# Reading a minibinder's interface with FabZ

Our starting design is a 65-residue minibinder that lies along an exposed strand of its target, the bacterial 3-hydroxyacyl-[acyl-carrier-protein] dehydratase FabZ. Every structure and outcome here comes from computation, and none from measured affinity.

Target: MLDVREILKRIPHRFPFLLVDRIVEIEGDQRIVGIKNVTVNEGFFQGHFPDHPVMPGVLVCEAMAQVAAIMAYQVGGDSNGNKVFVLTGLDGVKFKRAVEPGDQLRLELVCLKRRGSFWKMRGTATVEGKVVAQAEISAMEVPIQGVGSR

Starting design: HRLTADEVFRGMRLLFTEAMERAYRENGGDPGVPITINYASWAAAAKDLPPEDRRLAERVLELIQ

Here is the predicted structure of the unmutated complex.
Amino acid sequence: MLDVREILKRIPHRFPFLLVDRIVEIEGDQRIVGIKNVTVNEGFFQGHFPDHPVMPGVLVCEAMAQVAAIMAYQVGGDSNGNKVFVLTGLDGVKFKRAVEPGDQLRLELVCLKRRGSFWKMRGTATVEGKVVAQAEISAMEVPIQGVGSR
Amino acid sequence: HRLTADEVFRGMRLLFTEAMERAYRENGGDPGVPITINYASWAAAAKDLPPEDRRLAERVLELIQ
């Protein structure tokens, strides 16, 4: 549905912070599904762990937040690149399975509540149909120094 | 004055990593126990960061208050 070039137009995250490869489903402001292919060359495997690469759970949650950010962009737009969508809280986070190189994360976000720049969502990450992480996610748009550095 | 996107992302990563590690230690490392991370969690985590990282993290916390 959206390839990485379309994702780059929607959110400001770039290497090495961008964690979403593709958007495969969008239902307005209510639901979105993204894909992250986890590979052996990911920078976050440095030191985590030398003989057993495991994607940090915090980054699985961040990937879900970036998928949600793309949905927020679709609704509100990012007219000047002066805002970024950041994860502000997690509730009821459960990590059920380790995420390793070779896994494809399916990251589903369902909107629970919107108010101004604030969003609350239910996030579910799966690999091969099995849940690896779940959380209720709070996020908001925050101001940043705009594009066109000095 | 205003933070760049890279500074916000770096600060958030520091806050989340430390807050998650604190929560994991408090639960005895039990993956079955649900974790909650909120503003209070991040404020506490920021205090445990090295001074240079703490300054950045605290500036990011001001943005999300």
């Amino acid at each position: 549905m959206l390839d990485v070039r379309e994702i780059l137009k929607r959110i400001p995250h770039r290497f090495p912070f961008l964690l979403v490869d593709r958007i495969v489903e969008i239902e307005g402001d209510q639901r979105i599904v993204g894909i992250k292919n986890v590979t052996v060359n990911e920078g976050f495997f440095q030191g985590h762990f030398p003989d057993h690469p495991v994607m940090p759970g915090v980054l699985v949650c961040e990937a879900m937040a970036q998928v949600a950010a793309i949905m927020a962009y679709q609704v509100g737009g990012d007219s000047n690149g002066n805002k970024v969508f950041v994860l502000t809280g997690l509730d009821g986070v459960k990590f059920k399975r380790a995420v390793e190189p070779g896994d494809q994360l399916r990251l589903e976000l369902v909107c629970l509540k919107r108010r101004g720049s604030f969003w609350k969502m239910r996030g579910t990450a799966t690999v091969e149909g099995k849940v690896v992480a779940q959380a209720e996610i709070s996020a908001m748009e925050v101001p940043i120094q705009g594009v066109g550095s000095r | 004055h205003r933070l760049t996107a890279d500074e916000v992302f770096r600060g958030m990563r520091l806050l989340f990593t430390e807050a998650m590690e604190r929560a994991y230690r408090e639960n005895g490392g039990d993956p079955g126990v649900p974790i909650t991370i909120n503003y209070a969690s991040w404020a506490a985590a920021a205090k445990d960061l090295p001074p240079e990282d703490r300054r950045l993290a605290e500036r990011v916390l001001e943005l999300i208050q």

The binder's short strand, Ile35 to Ile37, forms backbone hydrogen bonds with FabZ Leu90, Gly92 and Val93. Its first helix lays Phe9, Arg13, Phe16 and Met20 against a largely nonpolar surface, while its N-terminal loop follows FabZ Pro143 to Gln145. Mutations always refer to the binder, and each round builds on the current lead, initially this design.

## Round 1: R2N, F9A, I37K

Arg2 rests against FabZ Pro143 to Gln145, Phe9 against His13, Phe17 and Val84, and Ile37 against Leu90. What do you predict these mutations do to engagement?

Probably weaken it. The model cannot place the variant reliably. Removing a ring and putting charge beside a leucine could each cost hydrophobic contact.

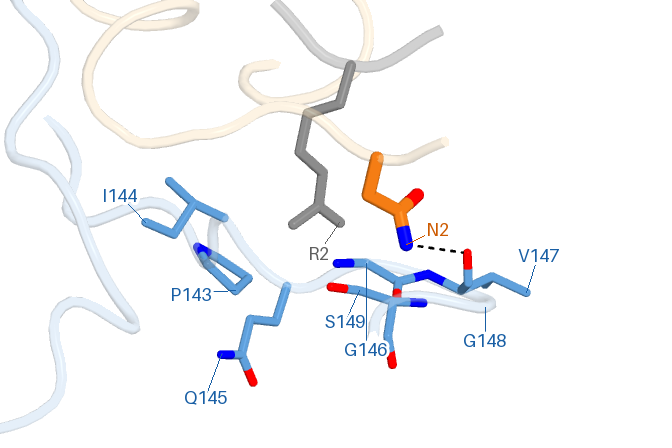
R2N near FabZ Pro143 to Ser149, with the old side chain gray, the new one orange and target residues blue. The close-ups each come from a single predicted structure, whose polar contacts are dashed; some don't hold up in repeat predictions, and the text doesn't count them.

## Round 2: L3F, F16I, I37N

Leu3 bonds through its backbone to FabZ Gln145, Phe16 meets Val58, Leu87 and Leu90, and Ile37 pairs with Leu90. Will this variant engage more strongly in the model?

No, less strongly. No dependable arrangement emerges. Again a polar residue replaces Ile37, a plausible but unisolated cause.

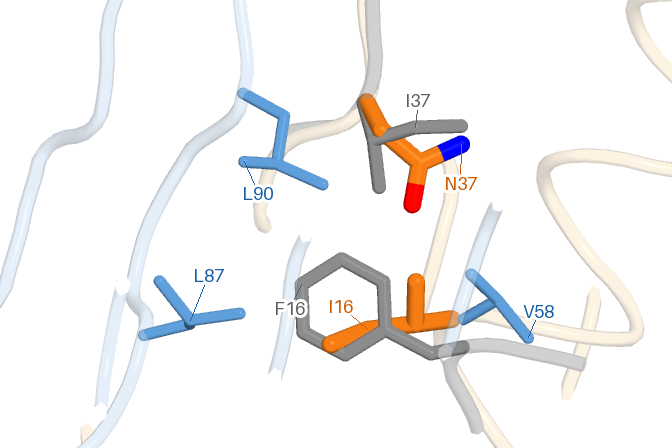
F16I and I37N with FabZ Val58, Leu87 and Leu90.

## Round 3: R13S, I35Y

Arg13 leans on FabZ Leu59, and Ile35 makes backbone bonds to Gly92 and Val93. Is the prediction a stronger binder, a weaker one, or no change?

A weaker one, with its placement uncertain. Serine may be too short to reach Leu59, or tyrosine too bulky for the strand pairing.

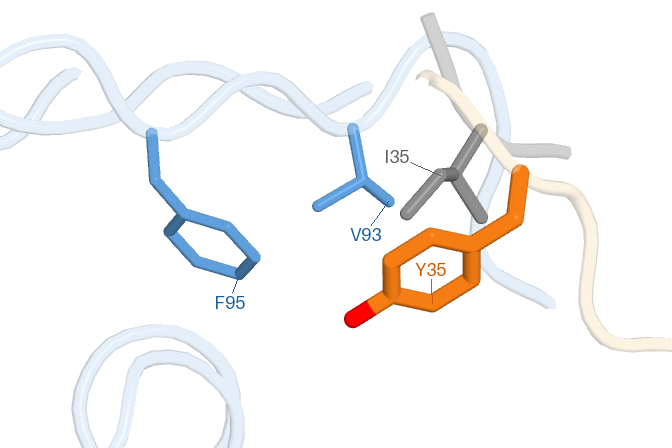
I35Y with FabZ Val93 and Phe95.

## Round 4: M12N, F16L

Met12 only grazes FabZ Leu87, while Phe16 covers Val58, Leu87 and Leu90. Suppose I claim this variant is a better predicted binder. Do you agree?

You should, and it becomes the current lead. Asn12 hydrogen-bonds to the Leu87 backbone, Leu16 keeps Val58 and Leu87 but leaves Leu90, and binder Val8 reaches FabZ Val84. Less bulk at these two positions may let the helix settle better.

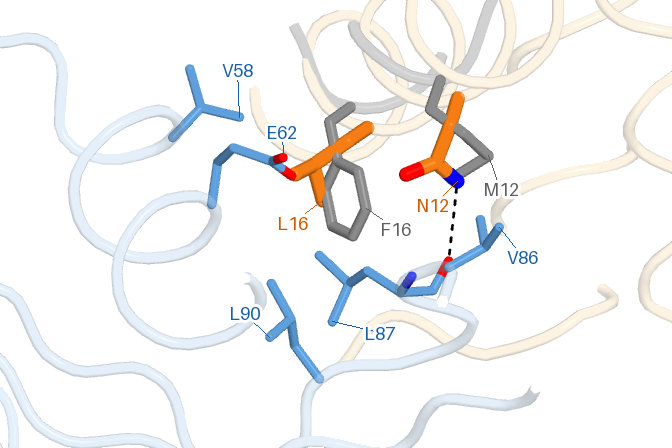
F16L and M12N with FabZ Val58, Glu62, Val86, Leu87 and Leu90.

## Round 5: E18A, A43V, E52A

None of these three residues touches FabZ consistently. Would you anticipate poorer predicted binding?

No, better binding is predicted, and all three mutations carry forward. The new residues also stay off the target. Binder Asp6 gains FabZ Phe17 and Val8 loses Val84, which hardly explains the improvement. Alanine favors helices, so an effect on the binder's own fold is possible.

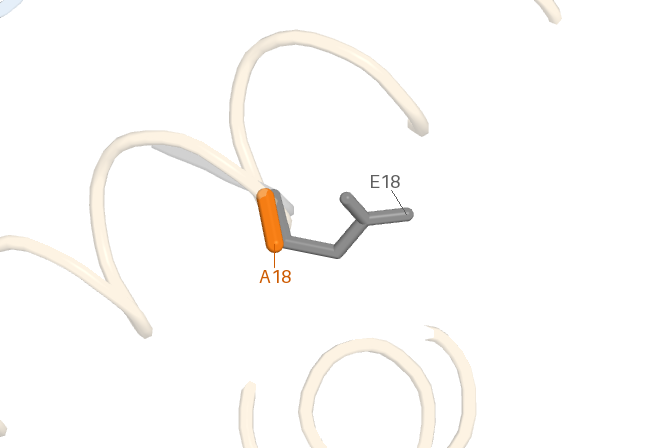
E18A, with no target residue near enough to draw.

## Round 6: R2Q, L3I, I37Y

Arg2 and Leu3 hold the FabZ stretch from Pro143 to Gln145, and Ile37 sits on Leu90. What do you predict for engagement?

Probably much weaker engagement. Ile3 and Tyr37 keep their backbone bonds, and Tyr37 adds Val93. But Gln2 and binder Leu63 both lose Pro143, and Trp42 loses a hydrogen bond to the Thr88 backbone. Those losses may outweigh the addition.

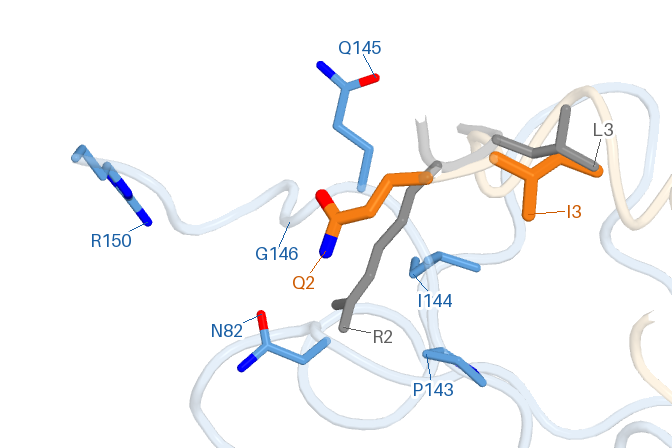
R2Q and L3I with FabZ Asn82, Pro143 to Gly146 and Arg150.

## Round 7: D6R, T36N

Asp6 lies against FabZ Phe17, and Thr36 against Asp91. Will these mutations strengthen the modelled interaction?

No, they weaken it. Arg6 only skims Phe17, and Asn36 trades Asp91 for a hydrogen bond to the Gly92 backbone. Threonine's branched shape suits a strand better than asparagine's, which may contribute.

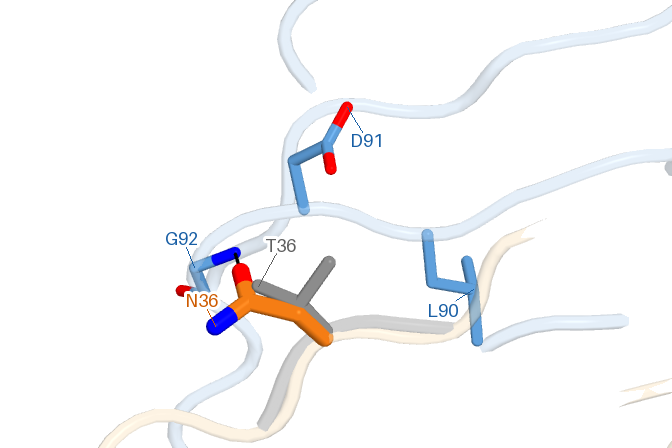
T36N with FabZ Leu90, Asp91 and Gly92.

## Round 8: D6V, V8W, W42I

Asp6 contacts FabZ Phe17, Val8 brushes Val84, Val86, Val142 and Ile144, and Trp42 covers Leu87 and Thr88, bonding to the latter's backbone. Stronger, weaker or unchanged in the prediction?

Much weaker. Trp8 settles against Val84, Val86 and Ile144, but Val6 disengages and Ile42 keeps only nonbonded contact with Thr88. Binder Asn12 swaps its Leu87 bond for Glu62, while Phe9 loses Val84 and Leu16 loses Val58. The new indole may be displacing the helix.

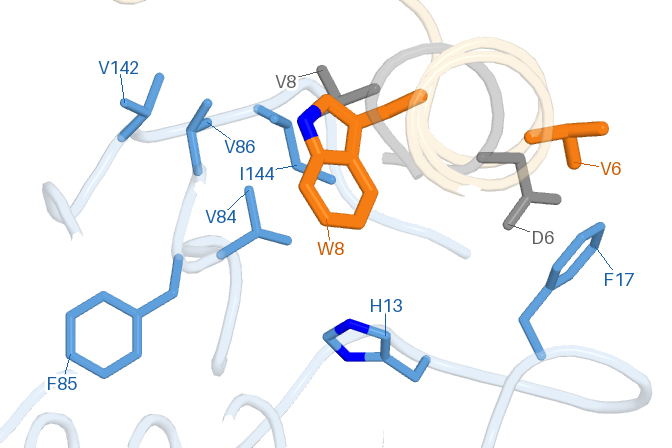
V8W and D6V with FabZ His13, Phe17, Val84 to Val86, Val142 and Ile144.

## Round 9: F9W, L63I

Phe9 nestles among FabZ Pro12, His13, Phe17 and Val84, and Leu63 meets Val142 and Pro143. Would you agree that this variant should bind better in the model?

You should disagree, as it is predicted to bind worse. Trp9 keeps only Pro12 and His13, and Ile63 only Val142. Both remain hydrophobic, so shape is the likely problem.

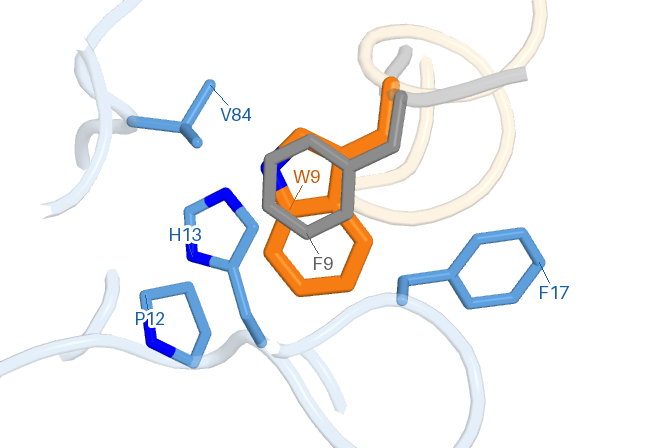
F9W with FabZ Pro12, His13, Phe17 and Val84.

## Round 10: M20F, V33L, T36A

Met20 touches FabZ Val58 and Phe95, Val33 grazes Val93, and Thr36 rests on Asp91. Should we anticipate poorer binding?

Yes, far poorer binding is predicted. Phe20 and Leu33 keep the same neighbors, but Ala36 scarcely reaches Asp91. The binder shifts, losing its Arg2, Asp6 and Arg13 contacts with Ile144, Phe17 and Leu59, respectively. A rigid ring or a trimmed strand residue could be responsible.

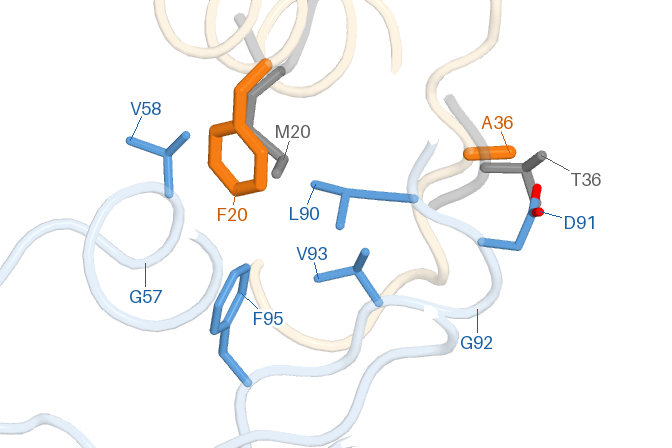
M20F and T36A with FabZ Gly57, Val58, Leu90 to Val93 and Phe95.

## Round 11: N12V, L16M

Asn12 bonds to the backbone of FabZ Leu87, and Leu16 touches Val58 and Leu87. What consequence do you predict?

Probably stronger engagement, making this the current lead. Val12 gives up the bond for nonpolar contact with Val86, and Met16 extends to Gly89 and Leu90. Binder Pro31 gains a backbone bond and contact with Phe95, although some contacts with Leu87, Leu90 and Lys94 fade elsewhere. A compact residue beside a flexible, unbranched one seems to fit this surface.

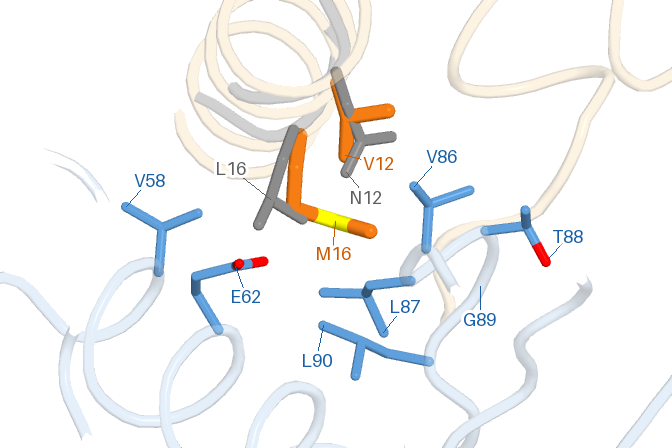
L16M and N12V with FabZ Val58, Glu62 and Val86 to Leu90.

## Round 12: V12M, M16F

Val12 meets FabZ Val86, and Met16 spans Val58, Leu87, Gly89 and Leu90. Will restoring the starting residues strengthen predicted engagement?

No, it becomes far weaker. Met12 still touches Val86, but Phe16 misses Gly89. Binder Phe9 loses Val86, Met20 loses Val58, and the Pro31 bond to Phe95 disappears. The bulkier pair may seat the helix differently.

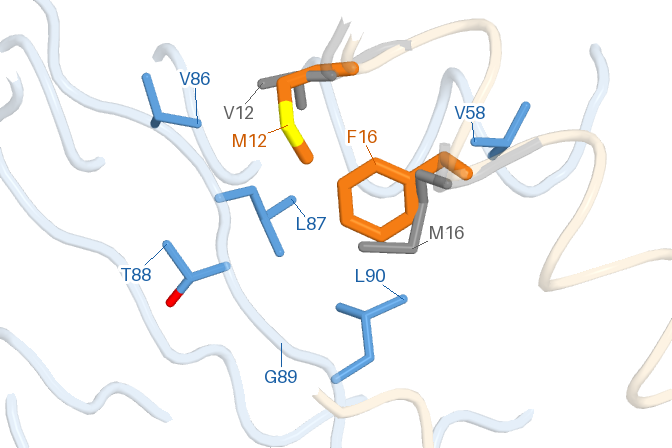
M16F and V12M with FabZ Val58 and Val86 to Leu90.

## Round 13: M16L, G32D

Met16 reaches from FabZ Val58 to Leu90, and Gly32 brushes Lys94 and Phe95. Is the computed binder stronger, weaker or the same?

Weaker. Leu16 misses Gly89, Asp32 merely grazes Lys94 despite their opposite charges, and Pro31 leaves Phe95. Methionine's reach or glycine's flexibility may be what is missing.

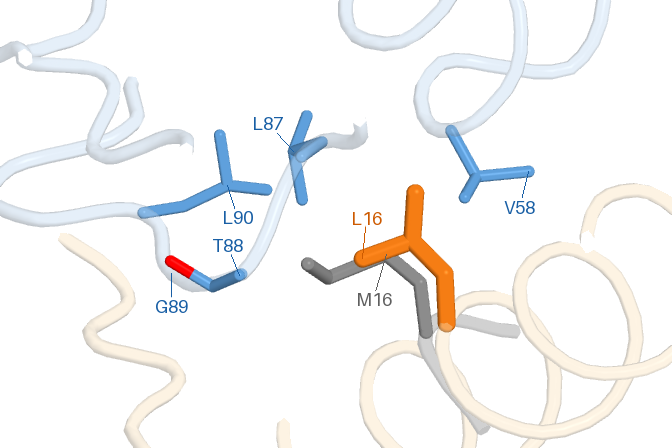
M16L with FabZ Val58 and Leu87 to Leu90.

## Round 14: V12M, T36N

Val12 sits on FabZ Val86, and Thr36 now hydrogen-bonds to both Asp91 and the Gly92 backbone. I claim better predicted binding. Agree or disagree?

Disagree, for the prediction is far worse. Met12 keeps Val86, but Asn36 retains only the Gly92 bond. Met16 loses Gly89, and Pro31 its Phe95 bond. Both helix seating and the hold on Asp91 may suffer.

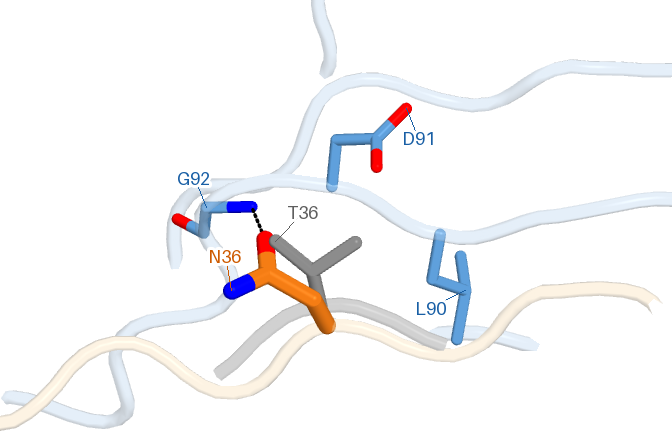
T36N beside FabZ Leu90 to Gly92.

## Round 15: D6R, M16L, T36N

Asp6 touches FabZ Phe17, Met16 the patch around Leu87, and Thr36 both Asp91 and Gly92. Would you expect the model to show poorer binding?

Yes, much poorer. Arg6 keeps Phe17 and bonds to the FabZ Phe15 backbone, but Leu16 loses Gly89 and Leu90, and Asn36 loses Asp91. The new bond apparently cannot repay these losses.

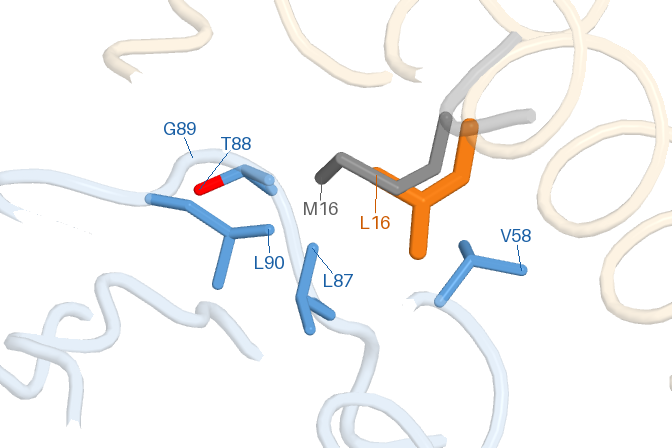
M16L beside FabZ Val58, Leu87, Thr88, Gly89 and Leu90.

## Round 16: P31M, T36I

Pro31 rests on FabZ Phe95 and bonds to its backbone, while Thr36 bonds to Asp91 and Gly92. What happens to predicted engagement?

It probably weakens greatly. Met31 touches Phe95 without the bond, and Ile36 only skims the target strand. Isoleucine is branched like threonine but has no hydroxyl, suggesting that branching alone is insufficient, though the lost bond at 31 may also matter.

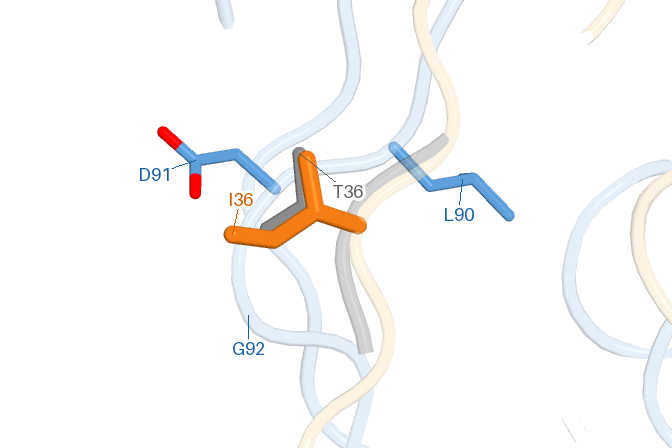
T36I with FabZ Leu90, Asp91 and Gly92.

## Round 17: D6R, M16L, G32D

Asp6 meets FabZ Phe17, Met16 covers Val58, Leu87, Gly89 and Leu90, and Gly32 lies near Lys94 and Phe95. Will modelled engagement be stronger?

No, weaker. Arg6 keeps Phe17 and Asp32 grazes Lys94, but Leu16 retreats to Val58 and Leu87, and Pro31 leaves Phe95. The drop is milder than in round 15, hinting that T36N costs more than G32D.

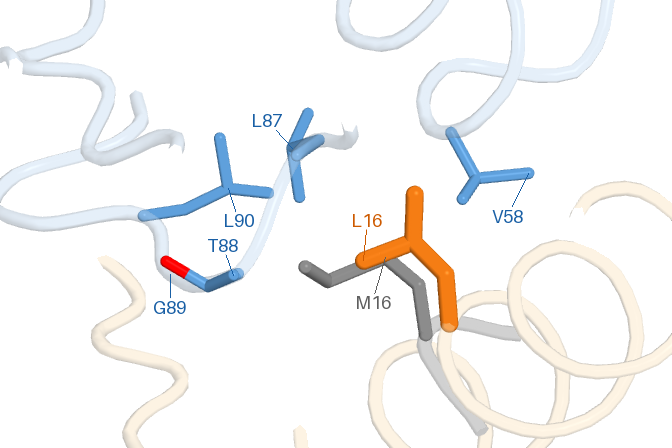
M16L near FabZ Val58 and Leu87 to Leu90.

## Round 18: M16L, T36N, A44E

Met16 lies across the FabZ Leu87 patch, Thr36 holds Asp91 and Gly92, and Ala44 has no lasting target contact. Do you predict stronger, weaker or unchanged binding?

The prediction is much weaker. Glu44 stays off the target, Leu16 misses Gly89, Asn36 loses Asp91, and Pro31 leaves Phe95. The resemblance to round 15 points toward the shared mutations at 16 and 36.

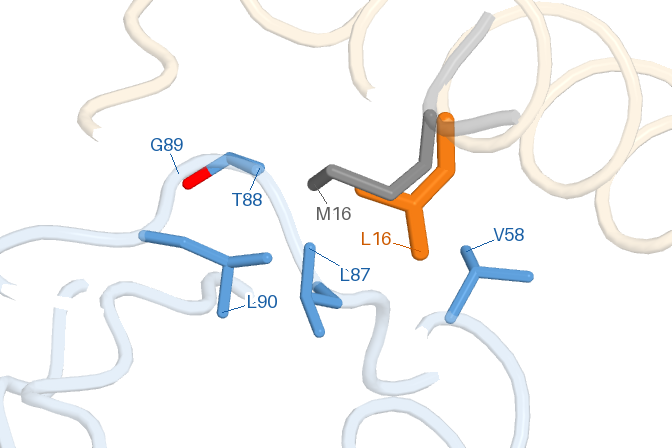
M16L with FabZ Val58, Leu87, Thr88, Gly89 and Leu90.

## What FabZ wants from a binder

The best design comes from round 11 and differs from the start by M12V, F16M, E18A, A43V and E52A. Its modelled interface is confident, and its predicted binding far better than the start's.

Final design: HRLTADEVFRGVRLLMTAAMERAYRENGGDPGVPITINYASWVAAAKDLPPADRRLAERVLELIQ

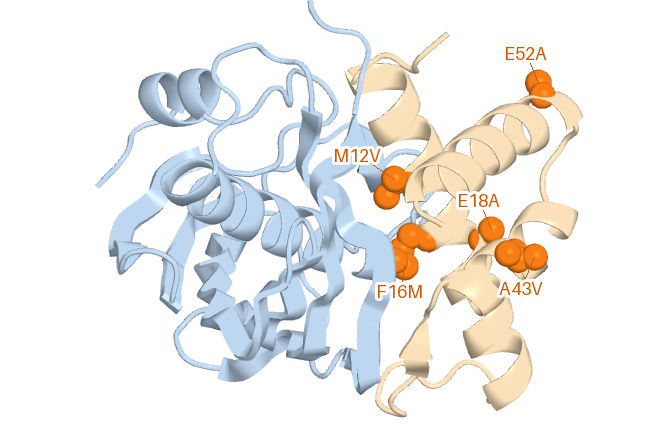
The final complex, with FabZ pale blue, the binder pale orange and side chains that differ from the start as orange spheres.

Because the mutations come in groups, preferences at single positions are inferences. The predictions favor a binder strand paired with FabZ Leu90 to Val93, with isoleucines at 35 and 37 flanking Thr36, whose hydroxyl can engage Asp91. Pro31, with Gly32 beside it, extends this hold to Phe95.

Along the helix, they favor nonpolar side chains of fitting size: Phe9 near FabZ Phe17 and Val84, compact Val12 on Val86, flexible Met16 across Val58 and Leu87 to Leu90, and Met20 against Phe95. Long Arg13 reaches Leu59. At the margins, binder Arg2 to Thr4 and Leu63 hold the target's C-terminal stretch, while Trp42 and Ile64 cover Thr88.

The predictions discourage polar residues at 37, replacing Thr36, restoring bulk at 12 and 16, and enlarging helix residues 8, 9 or 20. They also give little reward for a new contact that comes at the expense of established ones.